The target is small ribosomal subunit protein bS16 from the Microgenomates group.

Target sequence: MLKIKLAPHGKKGDIQYRIVVAEENSKITGRWIDHLGFYRPRTKELVVDESEVKRWISLGAQPTEKIRRLLKIH

Starting antibody Fv, with heavy (HC) and light (LC) chains each numbered sequentially: VH: EVQLVESGGGLVQPGGSLRLSCAASGFTLLKYRIHWVRQAPGKGLEWVASIYKPIGRESYADSVKGRFTISADTSKNTAYLQMNSLRAEDTAVYYCARLERDDDGYDRGMAYWGQGTLVTVSS VL: DIQMTQSPSSLSASVGDRVTITCRASQSIGNYLAWYQQKPGKAPKLLIYSTDTLQSGVPSRFSGSRSGTDFTLTISSLQPEDFATYYCQQYVLRALTFGQGTKVEIK

Predicted starting complex, target first:
Amino acid sequence: MLKIKLAPHGKKGDIQYRIVVAEENSKITGRWIDHLGFYRPRTKELVVDESEVKRWISLGAQPTEKIRRLLKIH
Amino acid sequence: EVQLVESGGGLVQPGGSLRLSCAASGFTLLKYRIHWVRQAPGKGLEWVASIYKPIGRESYADSVKGRFTISADTSKNTAYLQMNSLRAEDTAVYYCARLERDDDGYDRGMAYWGQGTLVTVSS
Amino acid sequence: DIQMTQSPSSLSASVGDRVTITCRASQSIGNYLAWYQQKPGKAPKLLIYSTDTLQSGVPSRFSGSRSGTDFTLTISSLQPEDFATYYCQQYVLRALTFGQGTKVEIK
């Protein structure tokens, strides 16, 4: 089952997340199928390909609860 | 050895069509996102289109949407750019390039480029 | 679309000079920025990706840095082979954008 989730992707000690499509059982960063954007909690910077998110959802990918809140998806 | 070779450029009148090819060797095209990037004479680089075949995803610059179609034939290890309704401003050298991405999904820019093929759109 | 504004458009420098090229993004792009070198009649060559990571085989005189949405390519001591045009490029999403280019010329 495919998931849309936050994957840790920090650089120089700055916490960042990539927004990714990955298999449900992927526990290690870097096993994602594709990336859809990034999120930096400290500054609330959010860059996302919303059309690609919608496309993956239509193909059966399930956003995590964190992603649903972040992108305001039901 | 990773190589990309473009072909199919030439002289065409406005309103005409051309199909460019990007033949890949030394790697499986299916595993990578392939980009077309063009450069008008004396001008800078302009992204045109990309394809990531495993997920069937194509993307286009606004300047070419509706006129250009990117595709790939994995059995021939080749990407294509079908260019229709060509205009003088489409005159450029067209490069194909491979987006580098490690197993962790980190993008590394485009390290492998072809040598380009010239498209000239003129009366 | 994410616009990349590159400056200067050209500069003249001598061998041994420190050269600085700047690129500004119109919105946040995180660290998803690459620098390319291009010589006449040749395809672009990747120099730096992820803002500051040197591509394999690129000399250490090249470096990259970031302050917010401003990105800088620095050549610490210009060499004869460094006279070329340089481009920044964002790759935060699938639609890529290049800066307009900076031509580095011999003085």

All structures and binding effects described here are computed, not measured.

LC G30, in CDR-L1, only grazes target Q16 and F38. What happens with G30S?

Result: The candidate badly underperforms in silico, so the starting design remains the parent sequence, the best so far against which each change is judged. No reliable binding pose emerges. The loop may need glycine's small size or backbone freedom.

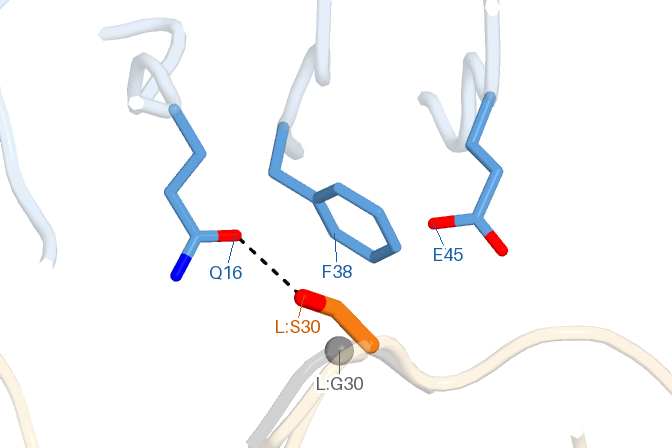
LC G30S near target Q16, F38 and E45, with the old side chain gray, the new one orange and target residues blue. Here and below, any dashes link polar atoms that lie close in one sampled model; some don't hold up in repeat predictions, and the text doesn't count them.

In CDR-H2, HC P54 has no lasting target contact, while HC R57 forms a salt bridge with target E52 but lies against the like-charged R55. How do P54Y and R57H fare together?

Result: The modelled interface improves, and both changes enter the parent sequence. H57 hydrogen-bonds to E52 and rests against it, while Y54 makes no stable contact. Keeping E52 engaged without repelling R55 may help, though neither change is tested alone.

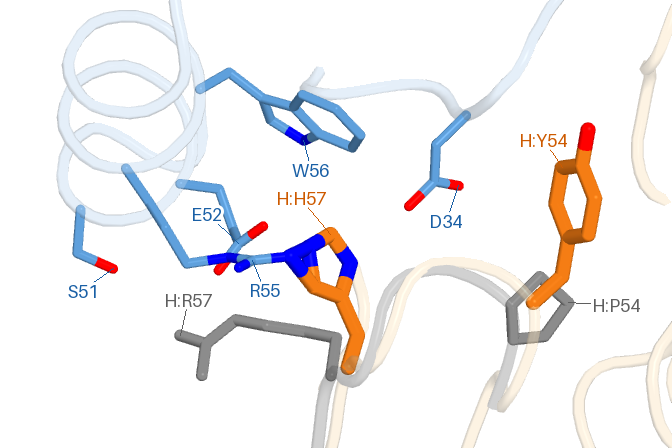
HC R57H and P54Y, with target D34, E52, R55 and W56.

HC H57 now holds target E52, and LC G30 still brushes Q16 and F38. What follows from HC H57Y with LC G30D?

Result: This candidate is expected to be a much weaker binder and is dropped. D30 gains contact with target F38 and a salt bridge to R40, but Y57 loses E52 and only skims D34. Either change could be responsible, although both replacements of G30 accompany large setbacks.

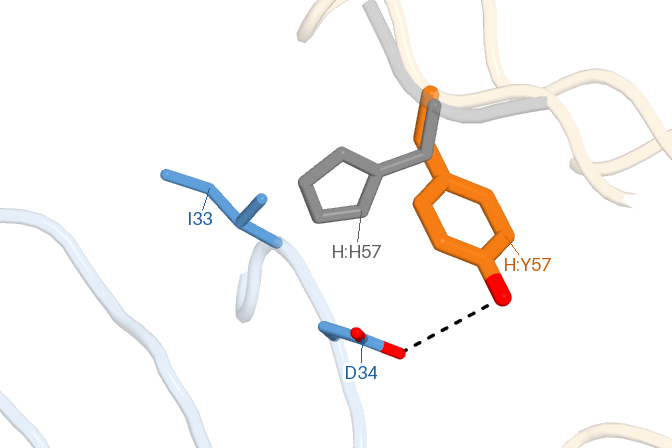
HC H57Y near target I33 and D34, with the old binder laid onto the new pose.

HC D107, in CDR-H3, hydrogen-bonds to target H35, and LC S28, in CDR-L1, to target E45. What about HC D107Q plus LC S28N?

Result: The modelled interaction gets weaker, and neither change is kept. Q107 bonds to target R18 and H35, while N28 retains E45 and reaches F38. These added contacts do not explain the decline.

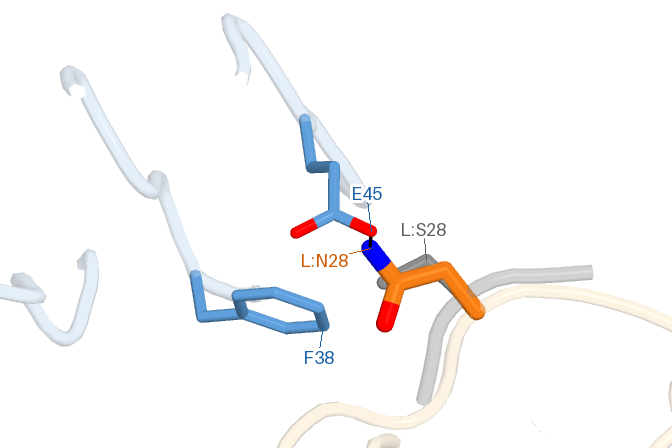
LC S28N beside target F38 and E45.

HC Y106, in CDR-H3, lies against target H9 and W32 and hydrogen-bonds to the backbone of P8. What does Y106K do?

Result: The change is expected to reduce affinity and is discarded. K106 still meets H9 and W32, but the P8 bond goes, as does the bond from HC H57 to target E52. A flexible, charged chain probably suits these target rings less well than an aromatic one.

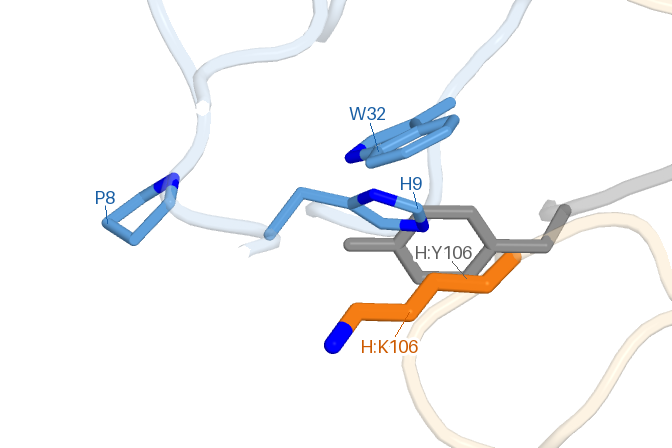
HC Y106K with target P8, H9 and W32.

HC Y106 reaches the target's P8 backbone through its hydroxyl. What if Y106F removes that group?

Result: The candidate outperforms in silico and becomes the parent sequence. F106 nestles among target A7, H9, R18 and W32, and LC Y32 gains a hydrogen bond to target Q16. The ring seems to settle better without its hydroxyl, outweighing the lost P8 bond.

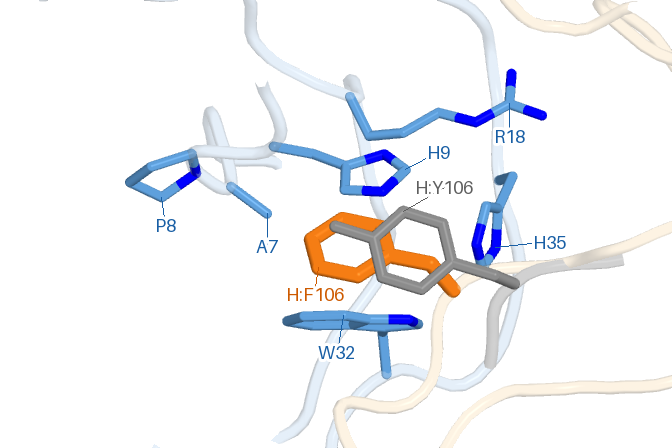
HC Y106F among target A7, P8, H9, R18, W32 and H35.

LC I29, in CDR-L1, makes only glancing contact with target F38. How does I29F compare?

Result: The modelled interface deteriorates, so I29 stays. The F29 backbone bonds to target E45, but HC F106 loses target A7, and LC Y32 and Y91 lose their bonds to target Q16 and R18. The larger ring may displace neighboring loops.

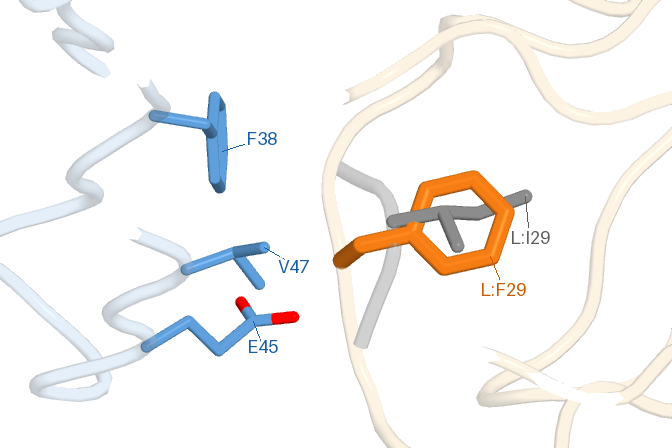
LC I29F near target F38, E45 and V47.

In the current parent sequence, HC D107 rests against target H35 and bonds to it through its own backbone. What is the effect of D107S?

Result: Predicted affinity falls sharply, and the change is rejected. S107 hardly reaches H35, while HC F106 loses target A7 and LC Y32 loosens its hold on target H9 and Q16. Aspartate may help position the surrounding interface.

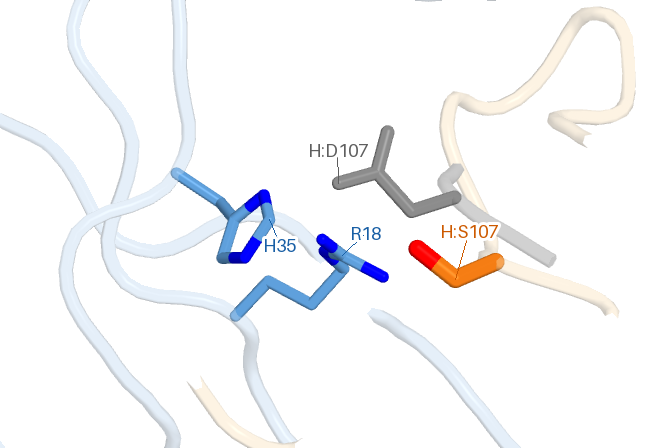
HC D107S with target R18 and H35.

LC S28 touches and hydrogen-bonds to target E45. How does S28N behave on its own?

Result: It is expected to give a weaker binder, so serine remains. N28 makes the same kinds of contact with E45, leaving the cause unclear. This change may also have contributed to the earlier decline alongside HC D107Q.

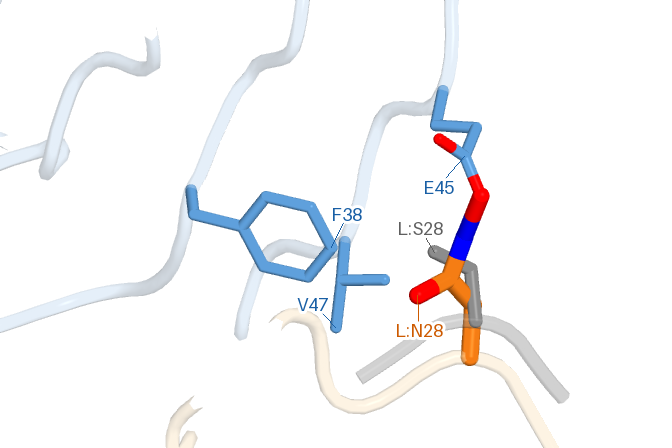
LC S28N with target F38, E45 and V47.

HC D104, in CDR-H3, lightly touches target R31 and W32, as LC I29 does target F38. What comes of HC D104N with LC I29F?

Result: The pair underperforms in silico and is set aside. Both new residues make only faint contacts, and HC F106 and LC Y32 again lose target A7 and Q16, respectively. Since I29F alone has a similar effect, the role of D104N is unresolved.

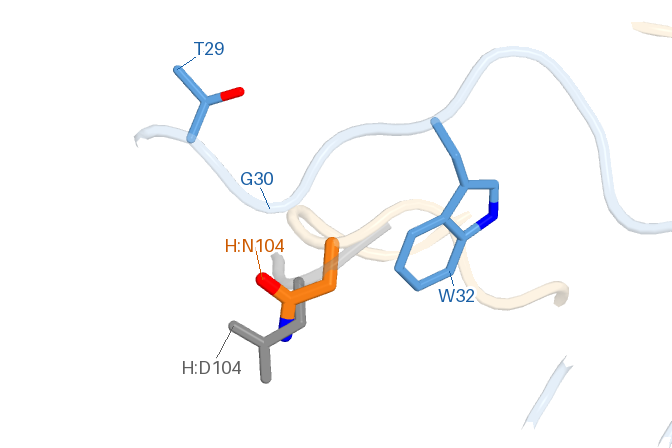
HC D104N near target T29, G30 and W32.

HC F106 sits among target A7, H9, R18 and W32, whereas LC T51, in CDR-L2, makes no persistent contact. What happens with HC F106Y and LC T51A?

Result: The modelled interaction weakens, and the parent sequence stands. Y106 loses A7, and A51 stays clear of the target. This agrees with the earlier preference for phenylalanine, though T51A may contribute.

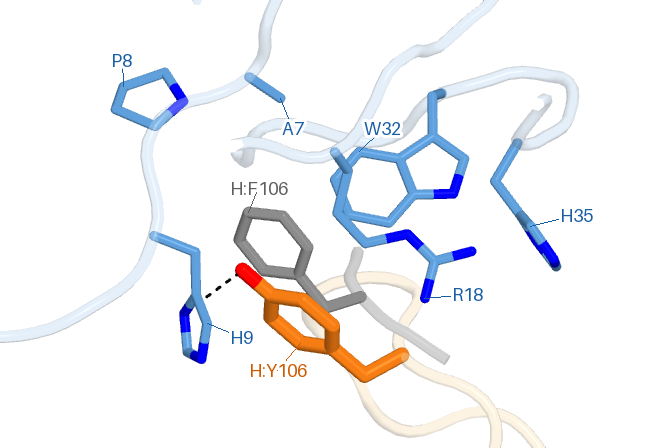
HC F106Y among target A7, P8, H9, R18, W32 and H35.

HC F106 and D107 together cover target A7, H9, R18, W32 and H35. How does the interface respond to F106A and D107G?

Result: The changes are expected to reduce affinity, and neither is retained. A106 keeps only R18, G107 has no consistent contact, and HC R101 loses its bond to the target W32 backbone. Lost packing is a likely cause, but the contacts do not explain why the decline is milder than with D107S.

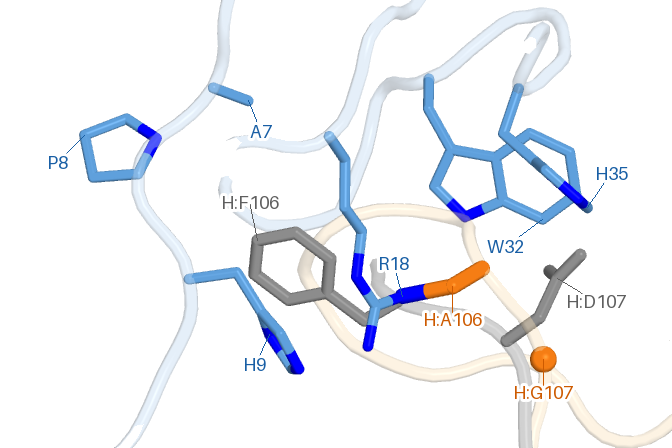
HC F106A and D107G, with target A7, H9, R18, W32 and H35.

LC D52, in CDR-L2, forms a salt bridge with target K11. What does the longer side chain of D52E bring?

Result: The candidate performs about the same in silico, and D52 is kept. E52 on the LC scarcely touches K11, suggesting that this salt bridge is not decisive.

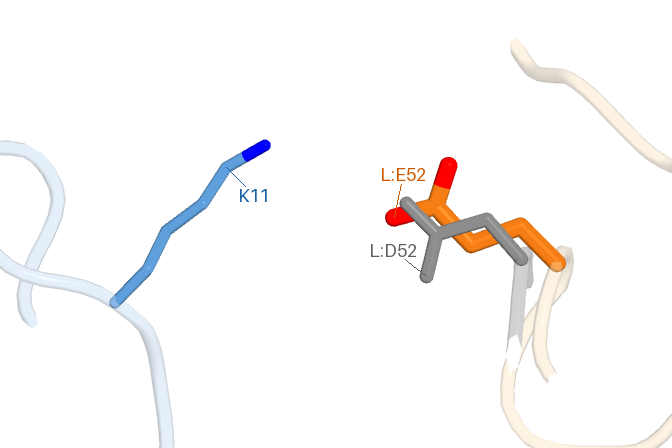
LC D52E beside target K11.

HC A111, in CDR-H3, makes no regular contact with the target. Does A111G matter?

Result: The change is expected to enhance affinity and joins the parent sequence. G111 also stays off the target, but HC D104 gains a backbone-to-backbone bond with target R31, the HC G105 backbone bonds to target H35, and HC Y54 meets target I28. Salt bridges from LC R66 and R94 to target E45 and E52, respectively, are lost. Glycine may let CDR-H3 adopt a better-fitting shape.

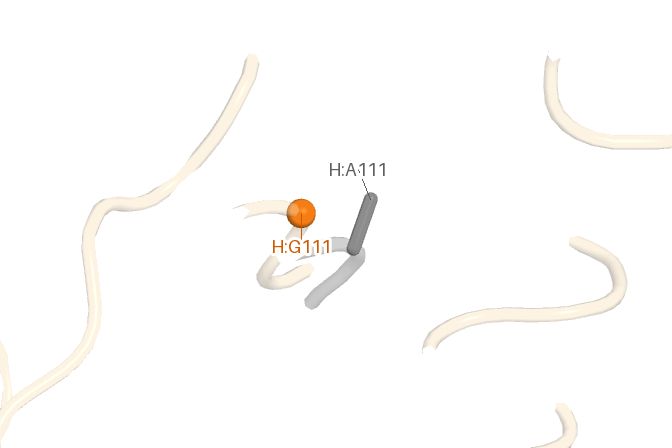
HC A111G, with no target residue close enough to be drawn.

HC K31, in CDR-H1, leans on target I28, and HC I55, in CDR-H2, on target D34 and W56. What about K31N with I55V?

Result: The modelled interface deteriorates, and both changes are left behind. N31 loses I28, while V55 keeps W56 but trades D34 for I33. The new backbone bonds of HC D104 and G105 disappear. Either shorter side chain could shift the fit.

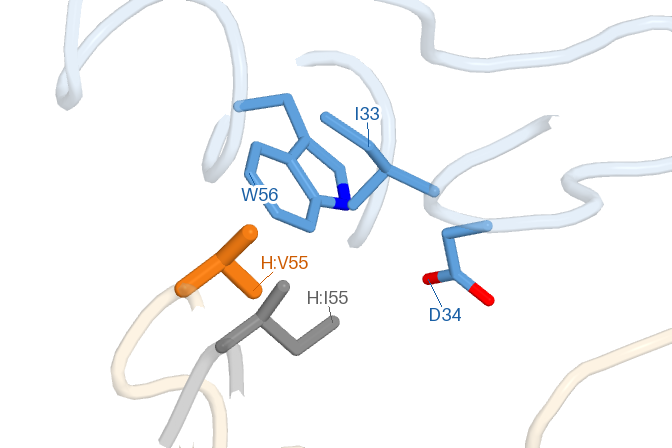
HC I55V with target I33, D34 and W56.

LC Y32, in CDR-L1, hydrogen-bonds to target H9 and lies against H9, R18 and F38. What does Y32R do here?

Result: The candidate is expected to be a far weaker binder and is not kept. The model finds no dependable pose. Arginine probably sacrifices ring packing while placing a positive charge beside target R18.

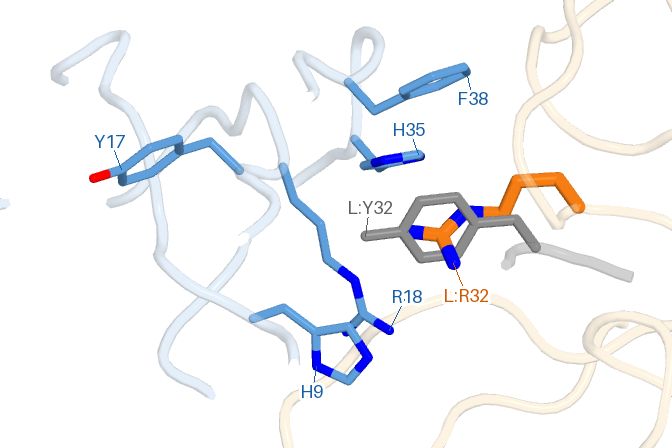
LC Y32R among target H9, Y17, R18, H35 and F38.

HC I55 contacts target D34 and W56. How does its isomer fare in I55L?

Result: The modelled interaction gets much weaker, so isoleucine stays. L55 contacts target I33 instead, and the backbone bonds of HC D104 and G105 vanish again. With the valine result, this suggests that isoleucine's particular length and branching matter more than hydrophobicity alone.

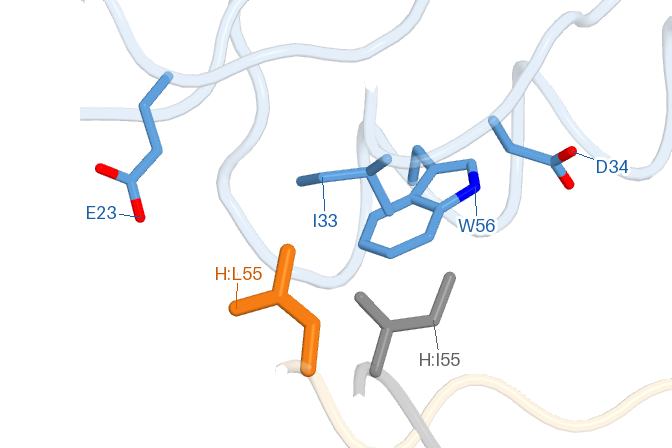
HC I55L near target E23, I33, D34 and W56.

The best design overall carries HC P54Y, R57H, Y106F and A111G. It far outperforms the starting design in silico, with moderate confidence in its predicted interface.

Final sequence: VH: EVQLVESGGGLVQPGGSLRLSCAASGFTLLKYRIHWVRQAPGKGLEWVASIYKYIGHESYADSVKGRFTISADTSKNTAYLQMNSLRAEDTAVYYCARLERDDDGFDRGMGYWGQGTLVTVSS VL: DIQMTQSPSSLSASVGDRVTITCRASQSIGNYLAWYQQKPGKAPKLLIYSTDTLQSGVPSRFSGSRSGTDFTLTISSLQPEDFATYYCQQYVLRALTFGQGTKVEIK

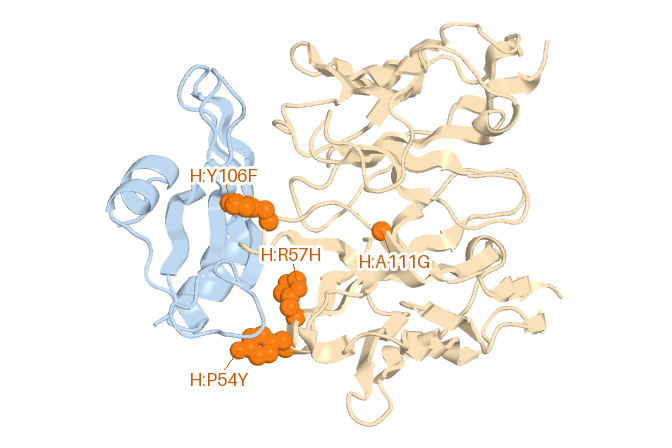
The final complex, with the target pale blue, the binder pale orange and side chains that differ from the start as orange spheres.

What does this target want from a binder? The predictions favor aromatic rings around target H9 and R18: phenylalanine at HC 106, which also reaches A7 and W32, and tyrosine at LC 32, which also reaches F38. They favor isoleucine at HC 55 against target D34 and W56, aspartate at HC 107 beside H35, and serine at LC 28 beside E45. Glycine at HC 111 seems to help CDR-H3 bond through its backbone to target R31 and H35. Histidine at HC 57, facing target E52, and tyrosine at HC 54, against I28 and T29, are favored as a pair.

The predictions argue against positive charges in place of the rings at HC 106 and LC 32, a bulky ring at LC 29, replacing glycine at LC 30, and even conservative swaps at HC 55. Overall, they favor precise shape and loop fit over simply adding hydrogen bonds or salt bridges.